# Building a Binder Around a Basic Helix

A single arginine stands out on this target. It sits on a helix beside greasy residues, its positive charge within reach of several binder side chains at once. What should a binder put around it: acid, aromatic ring or plain hydrocarbon?

The target is a rubrerythrin diiron-binding domain-containing protein, and the sequence here may be one domain of it. Every structure, gain, loss and tie described below is a computational estimate; none has been measured.

Target sequence: MAYNFSADEIFEMAKQIERNGVIFYRQAADSIEAAKEKSFLLGLSAMEESHERIFEQMQKELAGQEKESQVFDPMEEAVLYLKALADTRIFFKKETPKNNMKEILKSAIEAEKESIVFYLGMKEMVKGEVGKKRVDGIIKEEMSHIRLLSGKLMENK

Starting binder sequence: DEKKELEKKYKTFKKKYKKVKEFFEKLLDDDDDDDDDDEYLLKTLNDFFYIIEKKYEEDFGSEDKSDKELLLEMIEYYEEWLEELTE

The predicted pose of the binder on its target:
Amino acid sequence: MAYNFSADEIFEMAKQIERNGVIFYRQAADSIEAAKEKSFLLGLSAMEESHERIFEQMQKELAGQEKESQVFDPMEEAVLYLKALADTRIFFKKETPKNNMKEILKSAIEAEKESIVFYLGMKEMVKGEVGKKRVDGIIKEEMSHIRLLSGKLMENK
Amino acid sequence: DEKKELEKKYKTFKKKYKKVKEFFEKLLDDDDDDDDDDEYLLKTLNDFFYIIEKKYEEDFGSEDKSDKELLLEMIEYYEEWLEELTE
């Protein structure tokens, strides 16, 4: 069975993942009283917001024919994988853990890992070196988030 | 050439990962059960090693230069992360 995804649909999914991340980090920050930890989480929320804007700009730069005529018959594994992960309600838990920094950090690490997997698959559908480099940049920033989150987890022992 | 360089980088990456994995496994064996954060970090390290391993398997023969460039950058980031976790 073959599925068709337009580039426009893939960018909508990416933007929704980032919106969910913004909300996750803001809600987590609201539940934490310690100023240093709150500021750390708000910083991550701002980075996720920046990623959403990058995807929105990339989406606006799509040519008309790319938006409408980019019906592709992708390799089944890549498309099915993207579709299974594209339900943005799964990438970040329905409920943000509250007032528990360790659980917030662990939940965030899982969500960032799933975002990286989605963006690795998404890159296969992005055309042109400029677009691919933008997706690469976002993947690297998501990896840096996991490094930061892991460091915070070590601090809260 | 590029394939030989990538293969060397990947072999070095695997050696570094195995050493850090053993470090965490010894830490978990020697400590009380209160170190579930270390167990979670080891799980995360293993998950990312798997991601990079799969990307290597997919991209080793790829003609797309950007795929290999990203793989090399992911390996470098992961190696820096390993160093921070064992400081």
């Amino acid at each position: 069975m073959a599925y068709n995804f337009s580039a426009d649909e893939i960018f909508e999914m990416a933007k929704q993942i980032e919106r969910n991340g913004v909300i996750f980090y803001r809600q987590a920050a609201d539940s934490i009283e310690a100023a240093k930890e709150k500021s750390f989480l708000l910083g991550l929320s701002a980075m996720e917001e920046s990623h959403e804007r990058i995807f929105e700009q990339m989406q606006k730069e799509l040519a008309g024919q790319e938006k409408e005529s980019q019906v592709f018959d992708p390799m089944e594994e890549a498309v099915l994988y993207l579709k299974a992960l594209a339900d943005t309600r799964i990438f970040f838990k329905k409920e943000t853990p509250k007032n528990n920094m360790k659980e917030i950090l662990k939940s965030a690490i899982e969500a960032e890992k799933e975002s990286i997997v989605f963006y690795l698959g998404m890159k296969e559908m992005v055309k042109g070196e400029v677009g691919k480099k933008r997706v690469d940049g976002i993947i690297k920033e998501e990896m840096s988030h996991i490094r930061l989150l892991s460091g915070k987890l070590m601090e809260n022992k | 050439d590029e394939k030989k360089e990538l293969e060397k980088k990947y072999k070095t990456f695997k050696k570094k990962y195995k050493k850090v994995k053993e470090f965490f496994e010894k830490l978990l064996d020697d400590d009380d059960d209160d170190d579930d954060d270390d167990e979670y970090l080891l799980k995360t390290l293993n998950d990312f090693f798997y991601i990079i391993e799969k990307k290597y398997e997919e991209d080793f023969g790829s003609e797309d230069k950007s795929d290999k460039e990203l793989l090399l950058e992911m390996i470098e980031y992961y190696e820096e992360w390993l160093e921070e976790l064992t400081e």

The arginine is the target's R147. Around it lie I146, S150, L153 and M154, with M143 and K140 further along the chain. A second stretch, K102 to V117, mixes lysines with I109, I116 and the acidic E110, and K123 and E124 form another polar patch.

The binder is an 87-residue minibinder that meets this surface with two helices. Helix 2 sets Y40, L41 and F48 against the hydrophobic spots, with D37, D38 and D47 near lysines. Helix 3 brings W81, M74 and L85, plus the acids D67, E73, E80 and E84. This design is the first current lead.

## L41→F/F48→Y

Can helix 2 take a bigger side chain at one contact and a more polar one at another? In the lead, the binder's L41 packs against L153 and M154, while F48 fills a spot lined by K113, I116, M143 and I146. The variant makes L41 a phenylalanine and F48 a tyrosine.

It is predicted to bind more weakly, so the lead stays. F41 still reaches M154 and now S150, but loses L153. Y48 gains a hydrogen bond to the backbone of M143, yet M143 is also the only residue it still packs against. The lost hydrophobic contact probably outweighs the new bond, though the two substitutions are not separated.

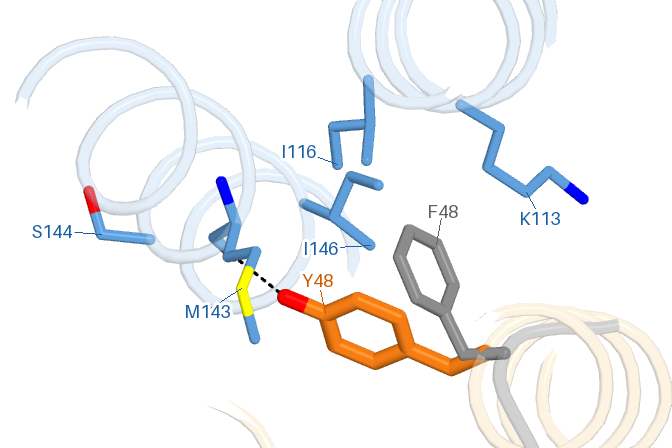
Close-up of F48→Y, with the old side chain in gray, the new one in orange and the target's K113, I116, M143, S144 and I146 in blue. These views use one predicted model apiece and draw its polar contacts as dashes; some don't hold up in repeat predictions, and the text doesn't count them.

## F48→H/L85→M

What if F48 becomes a smaller, more polar ring instead? This variant pairs F48→H with L85→M, near the end of helix 3, where the leucine packs on the target's M154.

The model ranks it worse, and the lead is unchanged. H48 keeps only I146 of the four residues F48 touched, and M85 has just a faint contact with M154. Histidine's polarity is a likely handicap in a largely hydrophobic spot, but the methionine may share the blame.

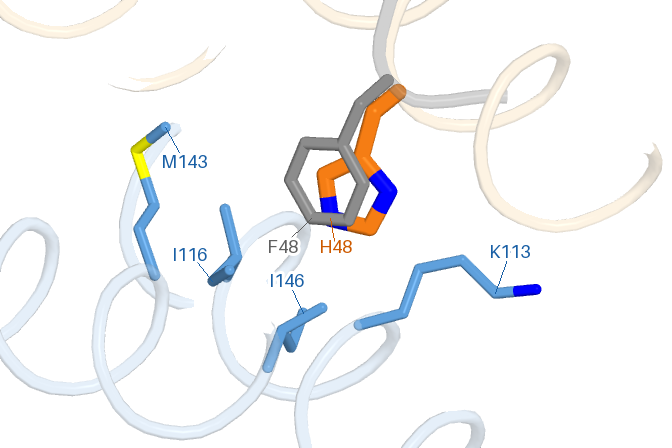
Close-up of F48→H beside the target's K113, I116, M143 and I146.

## W81→F

Does the arginine's neighborhood need the largest aromatic side chain? On helix 3, W81 lies over I146, R147 and S150. Here it alone is changed, to phenylalanine, which keeps an aromatic ring but gives up size.

The variant is less likely to bind, by the model, and W81 stays. F81 holds on to R147 and S150 but loses I146, and F48 loses its contact with K113. A smaller ring covering less of the surface would fit this result.

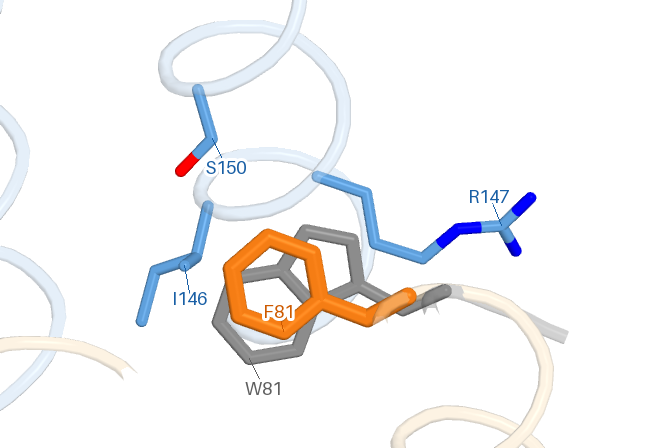
Close-up of W81→F over the target's I146, R147 and S150.

## F24→M/E84→V

Is a salt bridge to R147 worth keeping? The binder's E84, one helical turn beyond W81, makes one. This variant replaces it with valine, and also changes F24 to methionine on helix 1, where the phenylalanine has no steady contact with the target.

A predicted loss follows, and neither substitution is kept. V84 only grazes R147, S150, G151 and M154, so an opposite-charge pairing is gone with little in return. Still, F24→M could have hurt the binder itself, and this variant cannot say which change matters more.

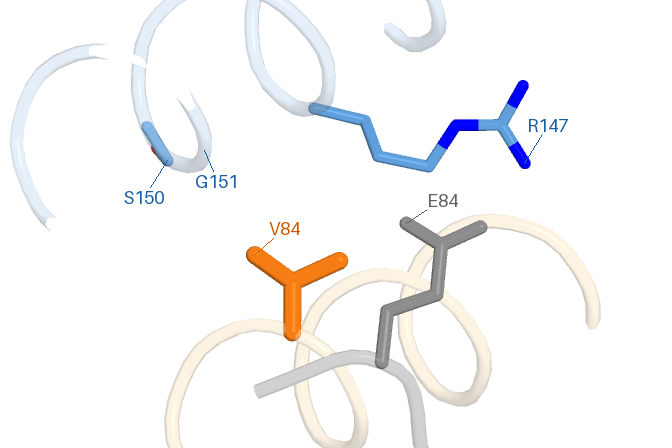
Close-up of E84→V near the target's R147, S150 and G151.

## Y40→F

How much is one hydroxyl worth? At the start of helix 2, Y40 packs on K106, I109 and L153, and hydrogen-bonds to E110 and to the backbone of K106. Phenylalanine removes the hydroxyl and keeps the ring.

This variant ranks better and becomes the current lead, carrying F40 forward. Both hydrogen bonds disappear, but the ring still packs on K106, I109 and L153, and now on E110 too. Perhaps the less polar side chain simply suits this contact better; the contacts alone do not prove it.

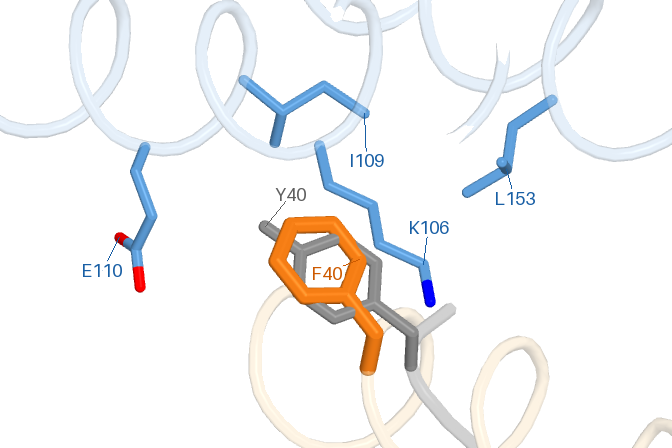
Close-up of Y40→F against the target's K106, I109, E110 and L153.

## W81→F/E84→V

Two substitutions seen before now meet on the F40 background. W81 packs on I146, R147 and S150 and also hydrogen-bonds to S150; E84 holds its salt bridge with R147. Do phenylalanine and valine work together here?

They do, on paper: the pair is predicted to bind more tightly, and both changes enter the lead. F81 keeps all three packing contacts, losing only the hydrogen bond, and V84 now packs on R147. The two side chains may form a more continuous hydrophobic cover over the arginine, but the gain belongs to the pair for now.

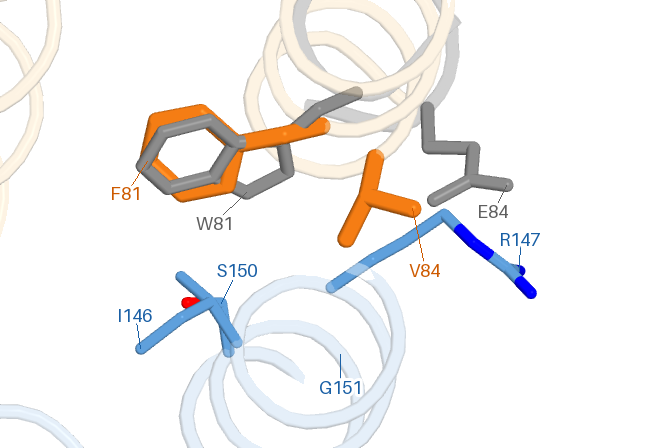
Close-up of W81→F/E84→V around the target's I146, R147, S150 and G151.

## V84→E

Which half of that pair matters? Putting glutamate back at position 84, with F81 in place, tests the valine alone. V84 packs on R147; glutamate could offer charge instead.

The predicted loss is large, and valine stays. The salt bridge with R147 does return, but F81 loses its contact with I146. Next to F81, then, packing at this position seems to be worth more than charge pairing.

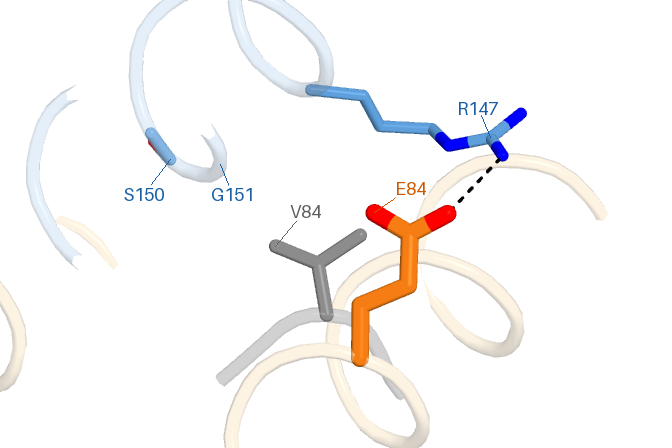
Close-up of V84→E near the target's R147, S150 and G151.

## F40→A/E73→N

Can the ring at position 40 shrink to almost nothing? F40 packs on K106, I109, E110 and L153. The same variant turns E73, which packs on K140 and forms a salt bridge with it, into asparagine.

It ranks far worse, so both original residues remain. A40 reaches only K106, and N73 still packs on K140 but cannot form the salt bridge. Lost hydrophobic surface and lost charge pairing both point the same way, and their shares cannot be told apart.

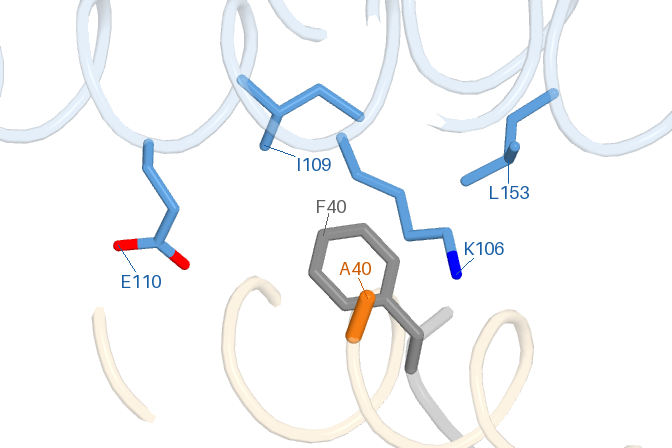
Close-up of F40→A by the target's K106, I109, E110 and L153.

## E58→N/F81→R

Would a long, charged side chain do at position 81? F81 packs on I146, R147 and S150. Arginine replaces it here, while E58, on helix 2 with no steady target contact, becomes asparagine.

By the model, this variant is much less likely to bind, and the lead holds. R81 packs only on R147, V84 loses its own contact with that residue, and N58 adds only a glancing touch on E124. Placing one positive charge beside another is a plausible cause.

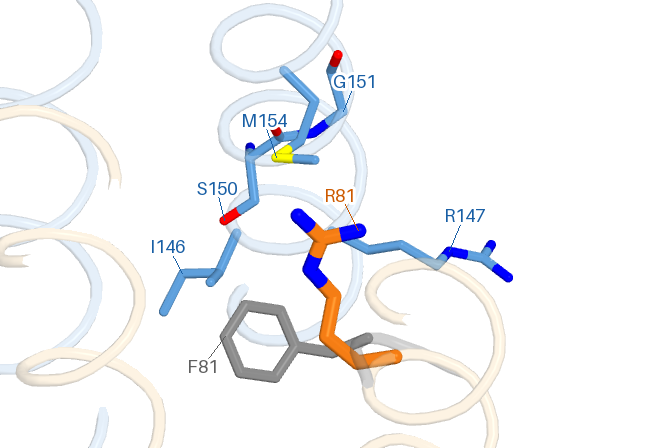
Close-up of F81→R beside the target's I146, R147, S150, G151 and M154.

## D38→T/L85→S

What do the two ends of the interface contribute? D38, early in helix 2, forms a salt bridge with K157 in a target loop, and L85 packs on M154. The variant swaps in threonine and serine, both small, polar and uncharged.

The result is a large predicted loss, and nothing is carried forward. T38 has no steady contact and S85 barely meets M154, while F81 and V84 also lose packing. Missing charge at one site and missing hydrophobic bulk at the other could each contribute.

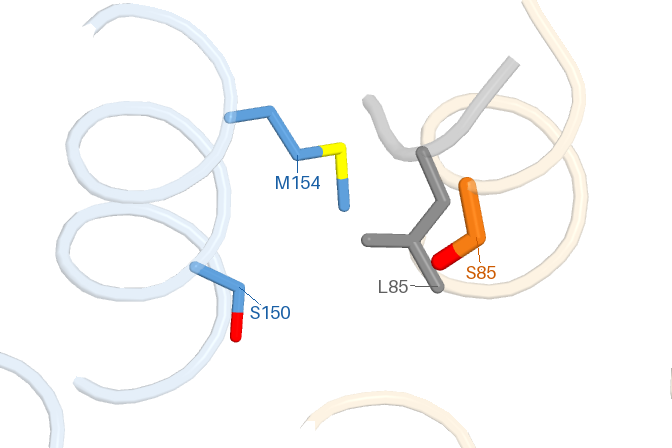
Close-up of L85→S near the target's S150 and M154.

## E80→I/F81→I

Could aliphatic side chains cover R147 entirely? E80 makes a salt bridge with it, and F81 packs across it to I146 and S150. Both become isoleucine.

The variant is predicted to bind more weakly, leaving E80 and F81 in the lead. I80 and I81 both pack on R147, but I81 loses S150, V84 loses R147, and no acid is left to pair with the arginine. That missing charge may matter, as may the missing ring.

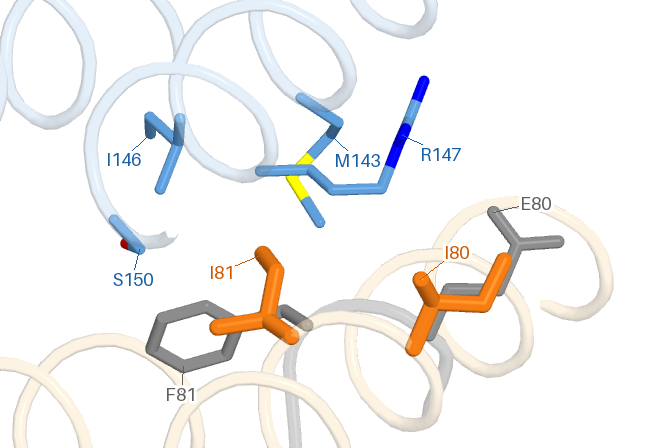
Close-up of E80→I/F81→I around the target's M143, I146, R147 and S150.

## K43→F/E58→Y

Can extra aromatics add new contacts along helix 2? K43 has a salt bridge with the target's E110, though K113, another positive charge, is close by. E58 still has no steady contact. They become phenylalanine and tyrosine.

This one ranks worse, and the lead does not change. F43 finds no steady partner and Y58 only brushes E124, while S66 loses its side-chain hydrogen bonds to K123 and D136. Aromatic rings with little to pack against would not be expected to repay a lost salt bridge.

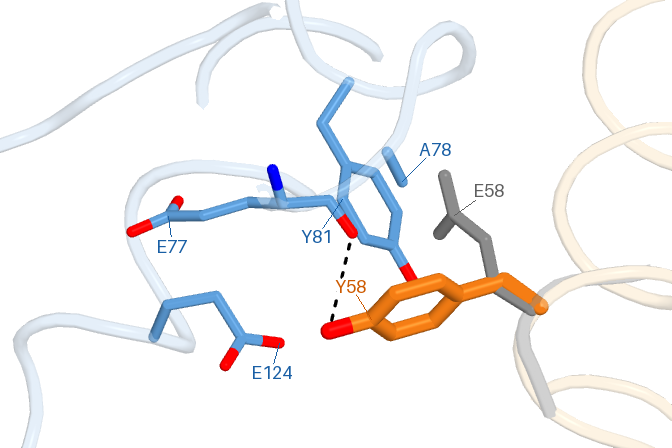
Close-up of E58→Y, with the old binder laid onto the new pose, near the target's E77, A78, Y81 and E124.

## S66→L/L70→I

Is the start of helix 3 better greasy or polar? S66 hydrogen-bonds to K123 and D136, and L70 packs on D136 and I139. The variant places leucine at 66 and isoleucine at 70.

A large predicted loss follows, so serine and leucine stay. L66 packs on K133 instead of hydrogen bonding, and I70 keeps D136 but loses I139. Leucine cannot replace serine's polar contacts with charged neighbors, though the change at 70 may also count.

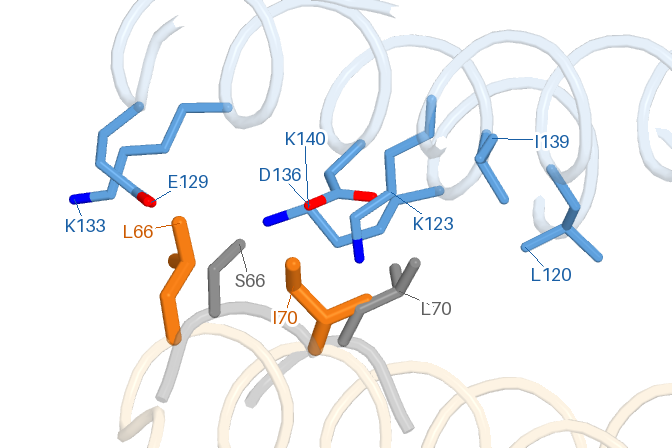
Close-up of S66→L/L70→I among the target's L120, K123, E129, K133, D136, I139 and K140.

## D67→N/Y77→L

Can helix 3 give up a charge and a ring together? D67 forms a salt bridge with K123, and Y77 packs on K140, M143 and S144. They become asparagine and leucine.

The variant ranks better and becomes the current lead with both changes. N67 hydrogen-bonds to K123 and also to E124, an acid that aspartate's negative charge would not welcome. L77 keeps K140 and M143, losing S144. Either substitution could be behind the gain.

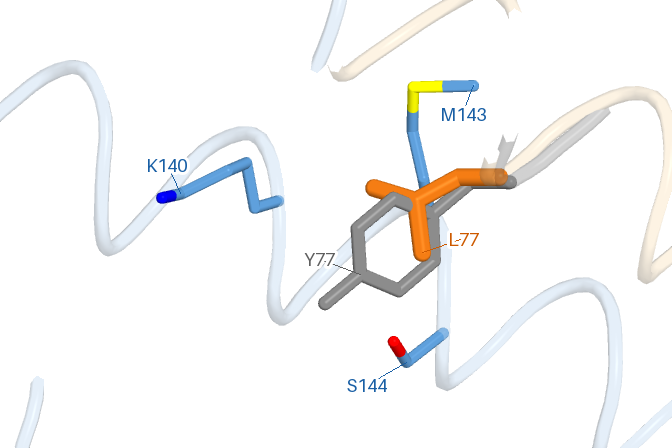
Close-up of Y77→L against the target's K140, M143 and S144.

## F40→W/I52→A

If a ring suits position 40, does a larger one suit it better? F40 packs on K106, I109, E110 and L153. Tryptophan replaces it, while I52, which has only slight contact with M143, becomes alanine.

The model ranks this variant far worse, and F40 stays. It cannot place the binder reliably, so there are no new contacts to interpret. Excess size at 40 is one possibility, but the loss at 52 is another.

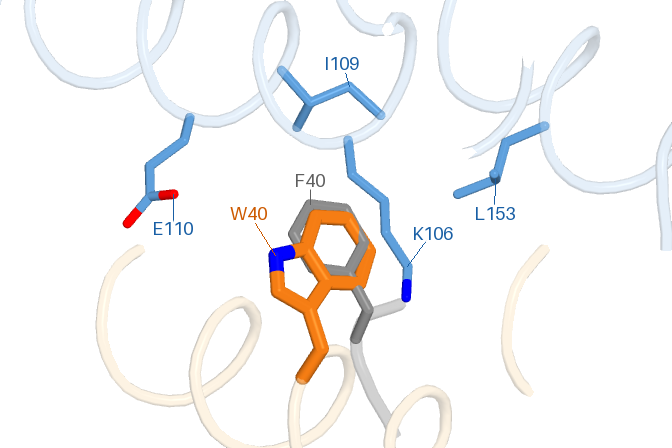
Close-up of F40→W by the target's K106, I109, E110 and L153.

## The final design

The best design is the D67→N/Y77→L variant, which also carries Y40→F, W81→F and E84→V. It is predicted to bind far more tightly than the starting binder, with a confidently modelled interface.

Final binder sequence: DEKKELEKKYKTFKKKYKKVKEFFEKLLDDDDDDDDDDEFLLKTLNDFFYIIEKKYEEDFGSEDKSNKELLLEMIELYEEFLEVLTE

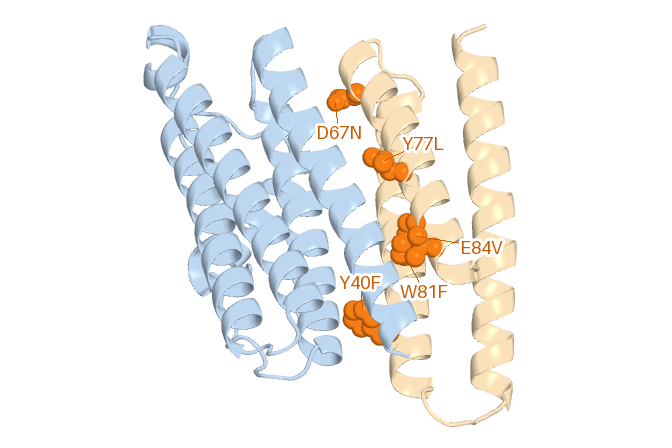
The whole final complex, with the target in pale blue, the binder in pale orange and the side chains that differ from the start as orange spheres.

## What this target wants from a binder

The predictions favor a hydrophobic core with charges placed around it. Position 40 is the clearest case: phenylalanine beats tyrosine in a direct swap, and the variants with alanine or tryptophan there both fall far behind, though each carries a second change. Position 48 also appears to want phenylalanine, since neither tyrosine nor histidine keeps its full set of contacts. Leucine is the safer choice at 41 and 85, where every alternative came in a losing pair.

Around R147, the favored arrangement is F81 with V84, and E80 keeping its salt bridge. Valine at 84 is clearly preferred once F81 is present, but it did not help beside W81 in a variant that also changed F24. Phenylalanine at 81 likewise lost when it replaced tryptophan alone in the starting design, so these two positions are best designed together. Arginine at 81 looks like a choice to avoid.

The polar edge needs matching partners. Acids at 38 and 73 face lysines, K43 faces E110, and S66 bonds to K123; the variants that removed them all lost, always alongside another change. N67 and L77 are favored as a pair. D37, D47, I51 and M74 also make contacts in the final model, but were never varied, so their importance remains open.

The broad lesson is to judge a polar group by its surroundings. Here the model gives up a hydroxyl at 40 and an acid at 84, yet favors keeping charge where a lysine or arginine waits and no better packing is on offer.